The target is a response regulatory domain-containing protein, and the binder is a helical minibinder of 77 residues.

Target sequence: MISIPDLRVILIDDNEVDLLLHEKLIAIQQISRTILAFNNANKALEFLSSNITLPRIPPTIILLDIQMPEMDGFEFLEAFDSYPAKIKSQCHVIMVSSSLDYSDISRTYANPMVVKLLKKPLLAKELTTAVADIFRDFS

Starting binder sequence: MSKEEKLAKLAEKAVKLIEKVAKENGIDEDDVKNVIDKLESGDLDEDTIYEVFKVLFTKDIDEDDYEVIIELAEVMV

Here is the predicted structure of the unmutated complex.
Amino acid sequence: MISIPDLRVILIDDNEVDLLLHEKLIAIQQISRTILAFNNANKALEFLSSNITLPRIPPTIILLDIQMPEMDGFEFLEAFDSYPAKIKSQCHVIMVSSSLDYSDISRTYANPMVVKLLKKPLLAKELTTAVADIFRDFS
Amino acid sequence: MSKEEKLAKLAEKAVKLIEKVAKENGIDEDDVKNVIDKLESGDLDEDTIYEVFKVLFTKDIDEDDYEVIIELAEVMV
């Protein structure tokens, strides 16, 4: 189901199996036609910083893994928090984790860009519901 | 166990999972027949695995069954 025609999804996860599974899930569920996969958080930050040159930044979902080497998901959020509002205002972060403990839940929802925390493995209903909730016309 | 034996067992697991998901969700037998036939022929290639994902990712999958999906993805990476 595609309700936002130019929606892009950015995947940030060091696990190549998870990147492949999430990409296929998003494509099969027709959430987005534009899926960008990064196996390193710093590379994703570099890509996002380059978006300042775009005349219009498309609505974006960032599917962000928590546990990654070098820069984890919370460190990514901290770095991204300093980015220009032009970029950040189009981005909605869904964090993903292999486990959900209270420390991670608390840290996740302290950041206003994070709209949802999901447990791996990602299921079609949970992901499509989270995406639909992001783009409802009222809150 | 040989690579061929491991892939054959994985294909068998995939058939069982597709049959379970189809029954639970009222999916027409004709809609899954082709992917089951490919799996039973023993060719577990990227195109076949993608067809398996097309059946499975349109429905909710039990967490315990997700291990088969992970194993299939491991073949592709």
């Amino acid at each position: 189901m595609i309700s936002i025609p130019d929606l892009r999804v950015i995947l940030i996860d060091d696990n190549e199996v998870d990147l492949l599974l999430h990409e296929k899930l998003i494509a099969i569920q027709q959430i987005s036609r534009t899926i960008l996969a990064f196996n390193n958080a710093n590379k994703a930050l570099e890509f996002l910083s380059s978006n300042i040159t775009l005349p219009r930044i498309p609505p974006t979902i960032i599917l962000l893994d928590i546990q990654m080497p070098e820069m984890d998901g919370f460190e990514f959020l901290e770095a991204f928090d300093s980015y220009p509002a032009k970029i950040k205002s189009q981005c909605h972060v869904i964090m993903v984790s292999s486990s959900l403990d209270y420390s991670d839940i608390s840290r996740t929802y302290a950041n206003p860009m994070v709209v949802k925390l999901l447990k791996k493995p990602l299921l079609a209903k949970e992901l499509t519901t989270a995406v639909a909730d992001i783009f409802r016309d009222f809150s | 166990m040989s690579k061929e034996e491991k892939l054959a067992k994985l294909a068998e697991k995939a058939v069982k999972l597709i049959e379970k998901v189809a029954k639970e969700n009222g999916i027409d037998e004709d809609d899954v027949k082709n992917v089951i036939d490919k799996l039973e022929s023993g060719d577990l290639d990227e195109d076949t695995i993608y067809e398996v994902f097309k059946v499975l990712f349109t429905k909710d999958i039990d967490e315990d069954d997700y291990e088969v999906i992970i194993e299939l993805a491991e073949v592709m990476v």

The site combines a helical stretch of the target (E16, V17, L20, L21, K24, L25, I28 and Q29) with the segment from K119 to K125. The binder faces it with helices 3 and 4 and the loop between them. All structures and binding outcomes here come from computation, and none has been measured.

## Mutant 1

F57K, T58V, I61R and E74R together are predicted to strongly destabilize the complex. Binder F57 had rested against target L21, K24, L25 and I28, while the other three positions only grazed the surface. The mutant has no reliable docked structure. A charged lysine in that largely hydrophobic patch is a plausible culprit, though the four mutations cannot be separated. The starting design stays.

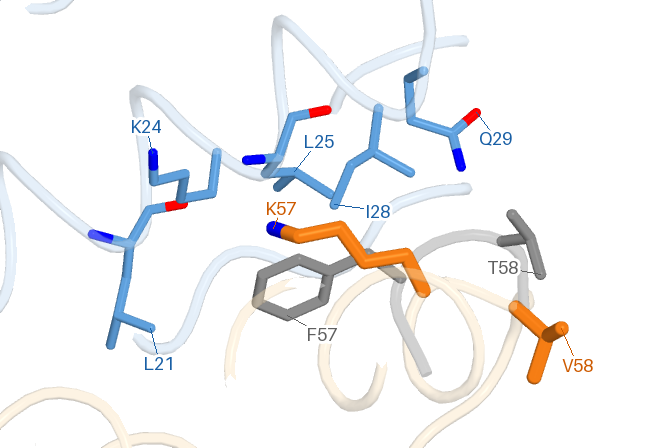
F57K and T58V overlaid on the earlier pose near L21, K24, L25, I28 and Q29, with old side chains gray, new ones orange and target residues blue. Throughout, dashed lines are the polar contacts of just the one model drawn; the discussion ignores those that don't recur across predictions.

## Mutant 2

With F53W and E63D, the predicted effect is strongly negative. Binder F53 had lain against target L21 and K24, and binder E63 had formed a salt bridge with target K119. Tryptophan needs more room and aspartate has less reach, so either might matter, but the binding mode is too uncertain to tell. Neither is kept.

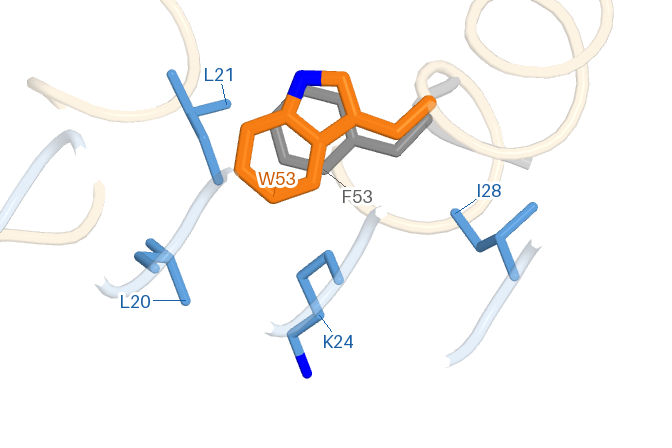
F53W beside target L20, L21, K24 and I28.

## Mutant 3

T58S with E63L leaves predicted binding about the same. Binder S58 remains peripheral, brushing target Q29 and A124. Leucine at 63 gives up both the salt bridge to target K119 and the contact with P121, suggesting that these are dispensable. The starting design is still the best design so far.

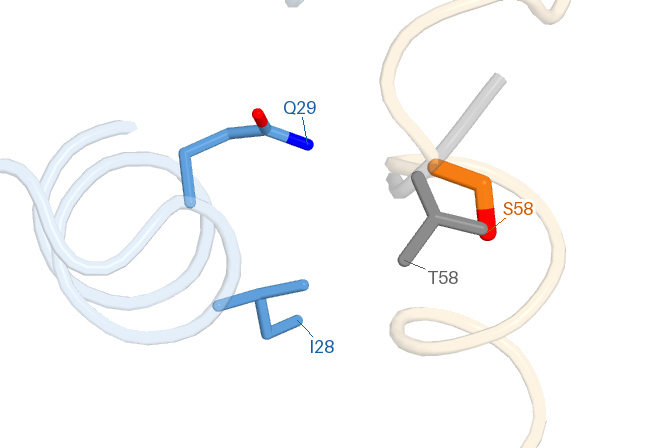
T58S beside target I28 and Q29.

## Mutant 4

Combining F53Q, K54Y, I61W and V77I is predicted to diminish binding sharply. Glutamine replaces the ring that met target L21 and K24, while bulkier residues arrive at binder 54, 61 and 77, previously next to target I28, L123 and V17/L20 respectively. Lost hydrophobic contact or crowding could be responsible, but no trustworthy pose emerges. All four are dropped.

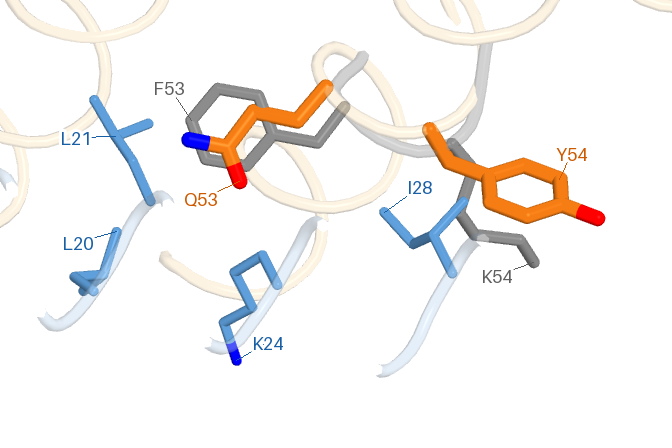
F53Q and K54Y overlaid on the earlier pose near target L20, L21, K24 and I28.

## Mutant 5

I70V is predicted to stabilize the complex. Binder 70, in helix 4, touches target V17 and L21 only lightly both before and after, so the contacts do not explain the gain. Trimming one carbon may let the helix settle more comfortably. This becomes the best design so far.

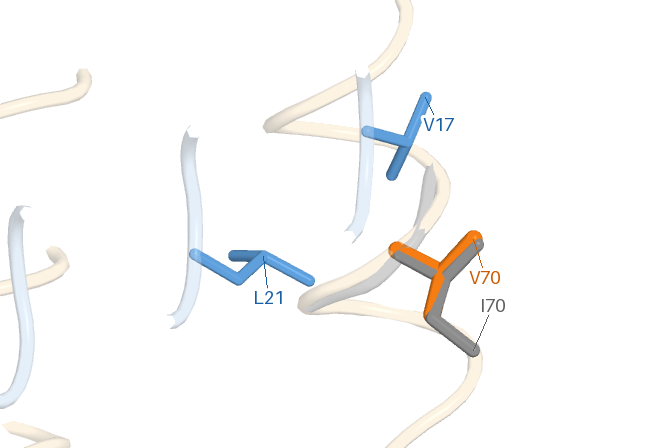
I70V beside target V17 and L21.

## Mutant 6

The predicted effect of F53R is strongly negative. The binder's phenylalanine had offered a flat, nonpolar face to target L21 and K24, and with arginine the binder finds no dependable placement. A positive charge probably suits neither the leucine nor the like-charged lysine. F53 stays.

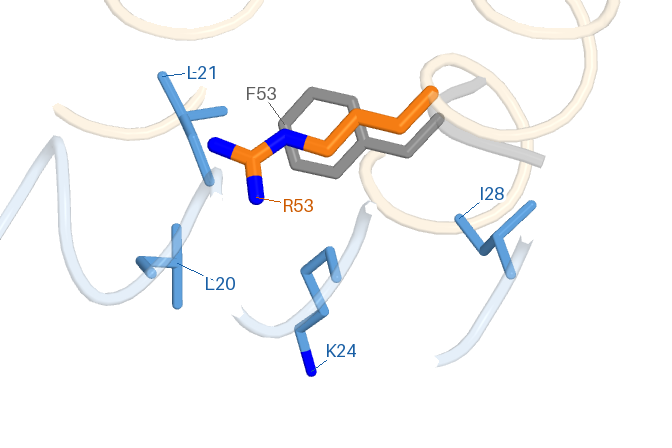
F53R overlaid on the earlier pose near target L20, L21, K24 and I28.

## Mutant 7

F53W, this time alone, is predicted to destabilize the complex greatly. The binder's tryptophan retains target L21 and K24 and also reaches L20. Elsewhere, binder E63 picks up the salt bridge to target K119, while binder V77 loses target V17. The larger ring may shift the binder's seating, so touching more of the target need not mean fitting better. F53 is retained.

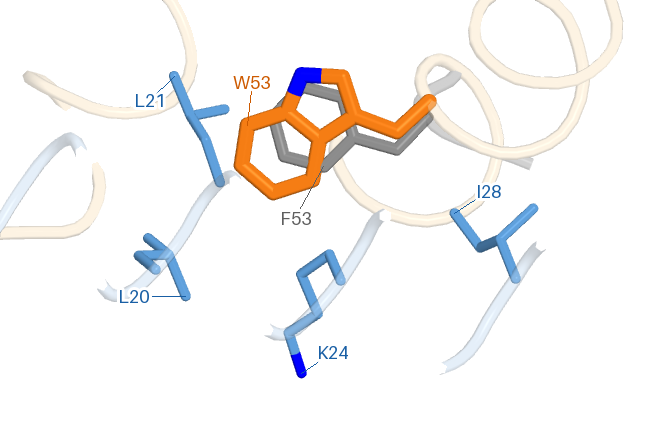
F53W beside target L20, L21, K24 and I28.

## Mutant 8

F57L together with K59F is predicted to boost binding. Binder L57 gives up target L21 but still nestles against K24, L25 and I28 and keeps the backbone hydrogen bond to Q29. Binder F59 skims target A124, where the lysine had no lasting contact.

New hydrogen bonds also form, from the backbone of binder T58 to target Q29 and from binder D60 to the backbone of target A124. The smaller leucine may let the end of helix 3 and its loop sit closer, though the credit belongs to the pair. Both are carried forward with V70.

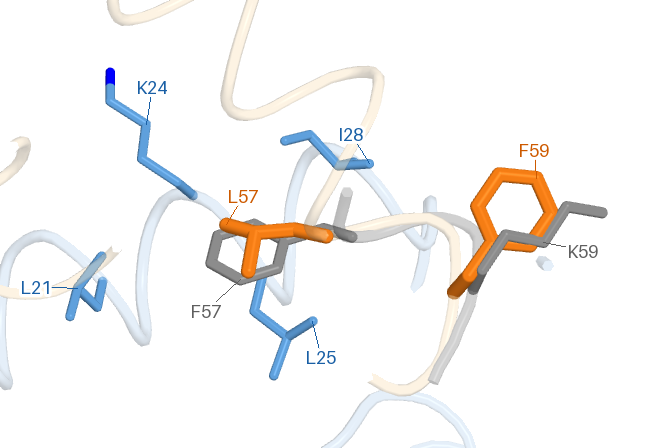
F57L and K59F with target L21, K24, L25 and I28.

## Mutant 9

V70F and M76R are predicted to diminish binding severely. Binder 70 gains a large ring near target V17 and L21, and binder 76 trades the methionine that covered target L20 for a charge. Both crowding and lost hydrophobic contact are plausible, but there is no credible docked structure to check. Neither is adopted.

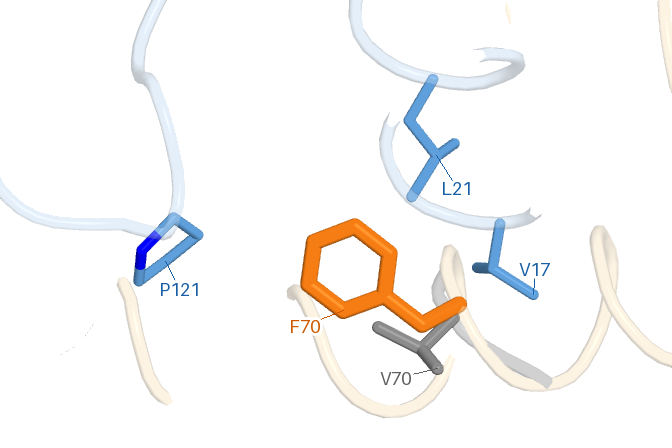
V70F overlaid on the earlier pose near target V17, L21 and P121.

## Mutant 10

For K6R, D31K, V70K and E74K, the predicted effect is roughly neutral. Binder 6 and 31 have no lasting target contact in either form. K70 still just brushes target V17 and L21, and K74 brushes V17. Flexible lysines at the rim can presumably point their charges into solvent. The best design so far is unchanged.

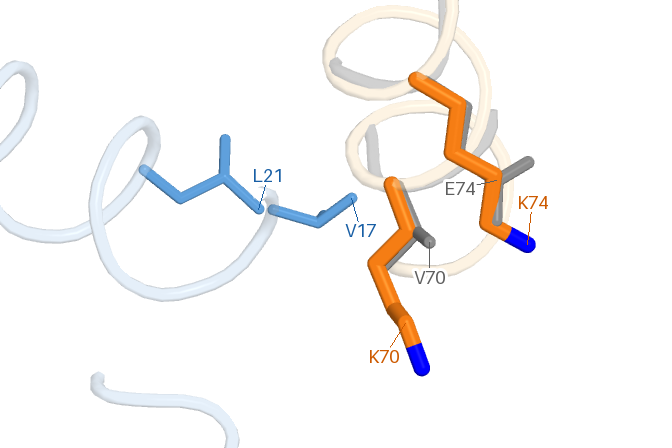
V70K and E74K beside target V17 and L21.

## Mutant 11

E74F is predicted to strongly destabilize the complex. The binder's glutamate had only glancing contact with target V17, yet phenylalanine leaves the binding mode unresolved. So slight a contact does not explain the loss, although this exposed position may simply suit a flexible polar residue better than a rigid ring. The mutation is discarded.

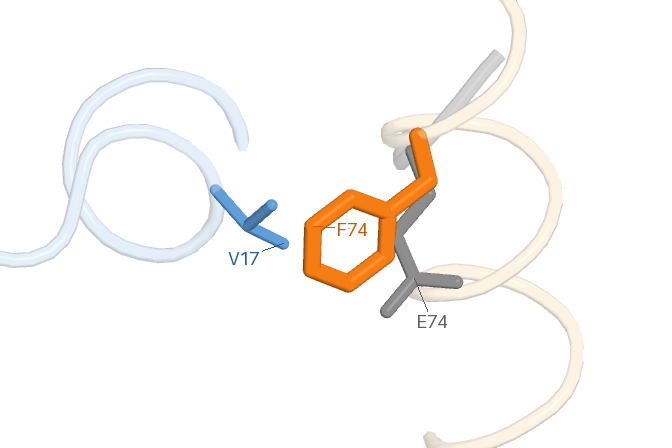
E74F overlaid on the earlier pose near target V17.

## Mutant 12

The predicted effect of K38R, D62S, I69L and E74K is positive. Binder 38 and 62 make no persistent target contact, L69 meets target L21 as the isoleucine did, and K74 stays at the fringe of V17. Binder E63 gains contact with target P121 and binder Y66 with L123, while binder V77 loses V17.

This suggests a small reseating of helix 4, perhaps helped by leucine's different branching and greater helix propensity, but no single mutation can be credited. All four join the best design so far.

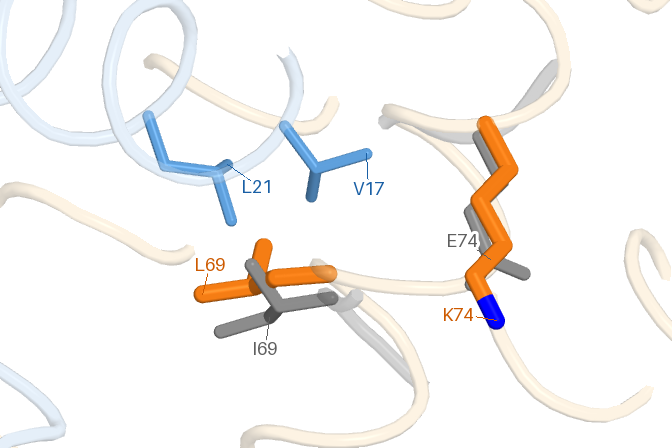
I69L and E74K beside target V17 and L21.

## Mutant 13

A73N is predicted to diminish binding greatly. The binder's alanine had set its methyl group against target L21, and the mutant cannot be placed with any certainty. A larger, polar amide probably fits poorly where the helix runs so close to a leucine. A73 stays.

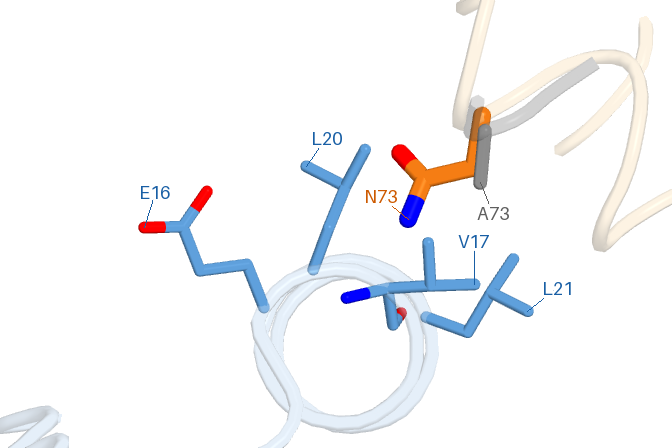
A73N overlaid on the earlier pose near target E16, V17, L20 and L21.

## Mutant 14

L57T, D60E, A73R and K74R are predicted to destabilize the complex severely. The binder adopts a different pose, in which T57 leaves target L25, I28 and Q29 for L20 and a backbone hydrogen bond to K24. Binder E60 loses the aspartate's hydrogen bonds to the backbone of target A124 and K125.

Binder R73 forms a salt bridge with target D18, and both new arginines contact P121, but these apparently cannot replace the original fit. The set is rejected.

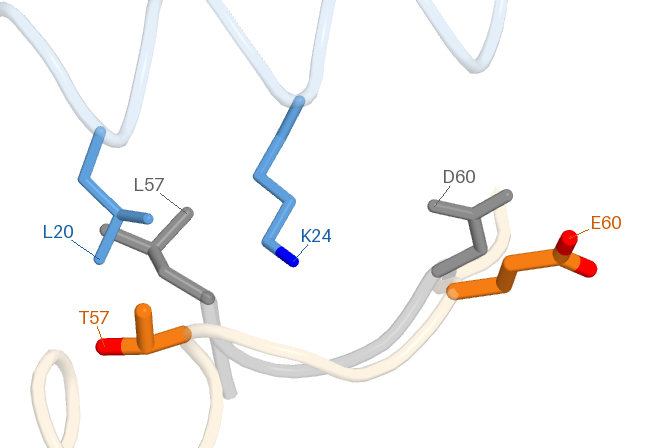
L57T and D60E near target L20 and K24, with the old binder overlaid on the new pose.

## Mutant 15

With Y66R, L69N, A73G and K74Q, the predicted effect is large and negative. Binder R66 gains a salt bridge to target E126 and a hydrogen bond to the backbone of P121, but loses the tyrosine's contact with L21. N69 and G73 only skim L21, while Q74 leans on V17.

Farther off, binder L57 loses target I28, and both L57 and T58 lose their hydrogen bonds to Q29. Uncovering L21 likely costs more than the new polar contacts return. None is kept.

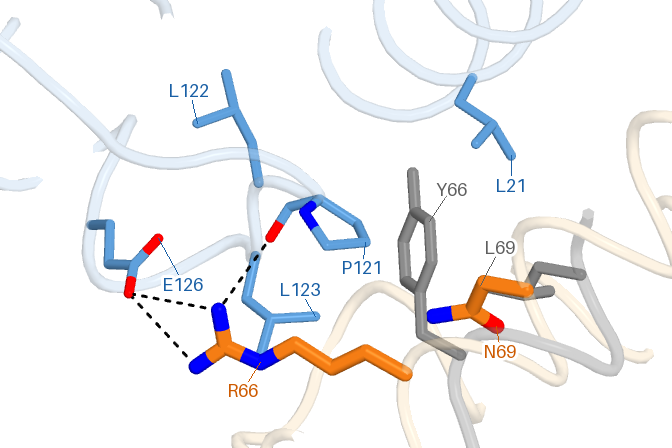
Y66R and L69N beside target L21, P121, L122, L123 and E126.

## Mutant 16

E63N, A73P, M76I and V77I are predicted to diminish binding markedly. The pose changes, with binder N63 hydrogen bonding to target Q29, away from K119 and P121. Binder P73 only grazes target V17 and L21, and neither I76 nor I77 holds L20. Proline may distort helix 4 and lift its end away, although it is not tested alone. The best design so far stands.

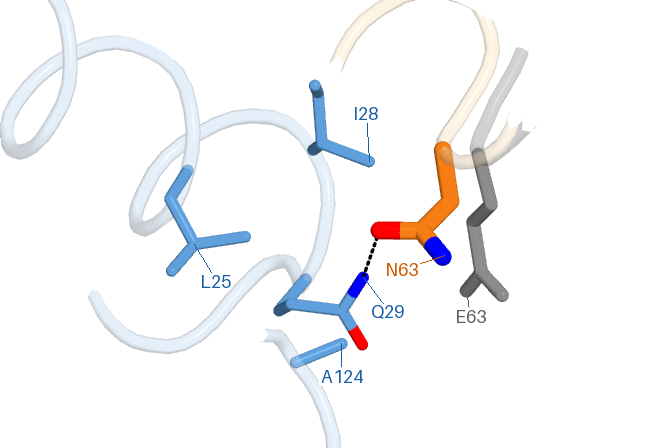
E63N near target L25, I28, Q29 and A124, with the old binder overlaid on the new pose.

## Mutant 17

E63Q makes little difference to predicted binding. The binder's glutamine keeps the contact with target P121 but lacks the charge for a salt bridge to K119. As mutant 3 suggested, this ion pair seems to contribute little, perhaps because water competes for it. E63 remains.

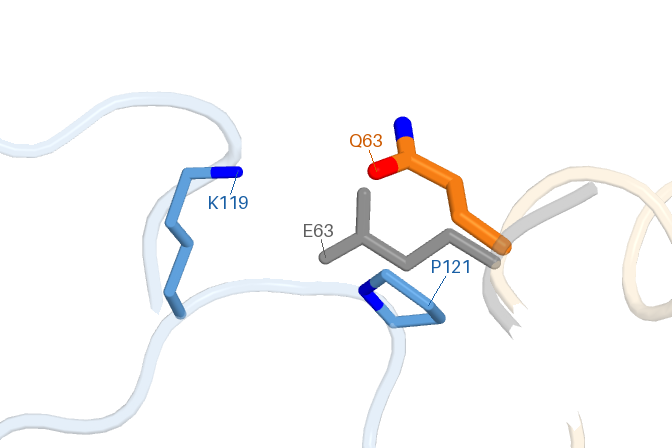
E63Q beside target K119 and P121.

## Mutant 18

L57V with I61V is predicted to strongly destabilize the complex. Binder V57 still meets target L25 and I28 but loses K24 and the hydrogen bond to Q29, while V61 grazes target L123 as before. Binder T58 also loses Q29, D60 shifts its packing from target K125 to L123 and A124, and Y66 loses L123. Short, beta-branched valine may fill the space at 57 poorly, though I61V could contribute. Neither is kept.

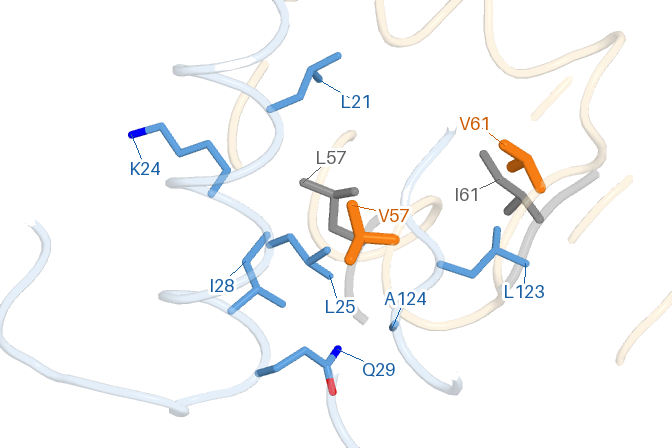
L57V and I61V with target L21, K24, L25, I28, Q29, L123 and A124.

## The final design

The best design overall is mutant 12, carrying K38R, F57L, K59F, D62S, I69L, I70V and E74K. It is predicted to bind far better than the starting design, and its interface is modelled with confidence.

Final binder sequence: MSKEEKLAKLAEKAVKLIEKVAKENGIDEDDVKNVIDRLESGDLDEDTIYEVFKVLLTFDISEDDYEVLVELAKVMV

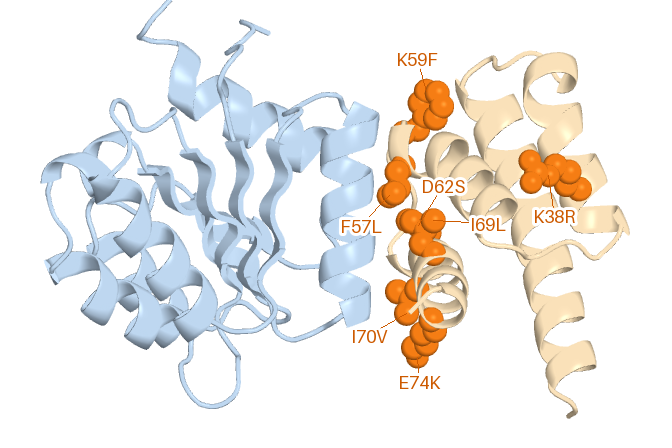
The final complex, with the target pale blue, the binder pale orange and side chains that differ from the start as orange spheres.

## What this target wants

The predictions favor close nonpolar coverage of target L21, supplied by binder F53, Y66, L69 and A73. The clearest evidence is for phenylalanine at 53 and a small alanine at 73. Leucine at binder 57 suits target K24, L25 and I28, with binder Y50 and K54 alongside, while M76 and V77 cover target L20.

The favored design also has hydrogen bonds from the backbone of binder 57 and 58 to target Q29, and from D60 to the backbone of target A124 and K125. At the rim, the predictions prefer valine to isoleucine at binder 70, accept lysine at 74 and do not require a charge at 63.

They argue against tryptophan or arginine at binder 53, asparagine at 73 and phenylalanine at 74. Less directly, since these came with other mutations, they disfavor lysine, threonine or valine at 57, proline in helix 4, and trading hydrophobic fit for new salt bridges.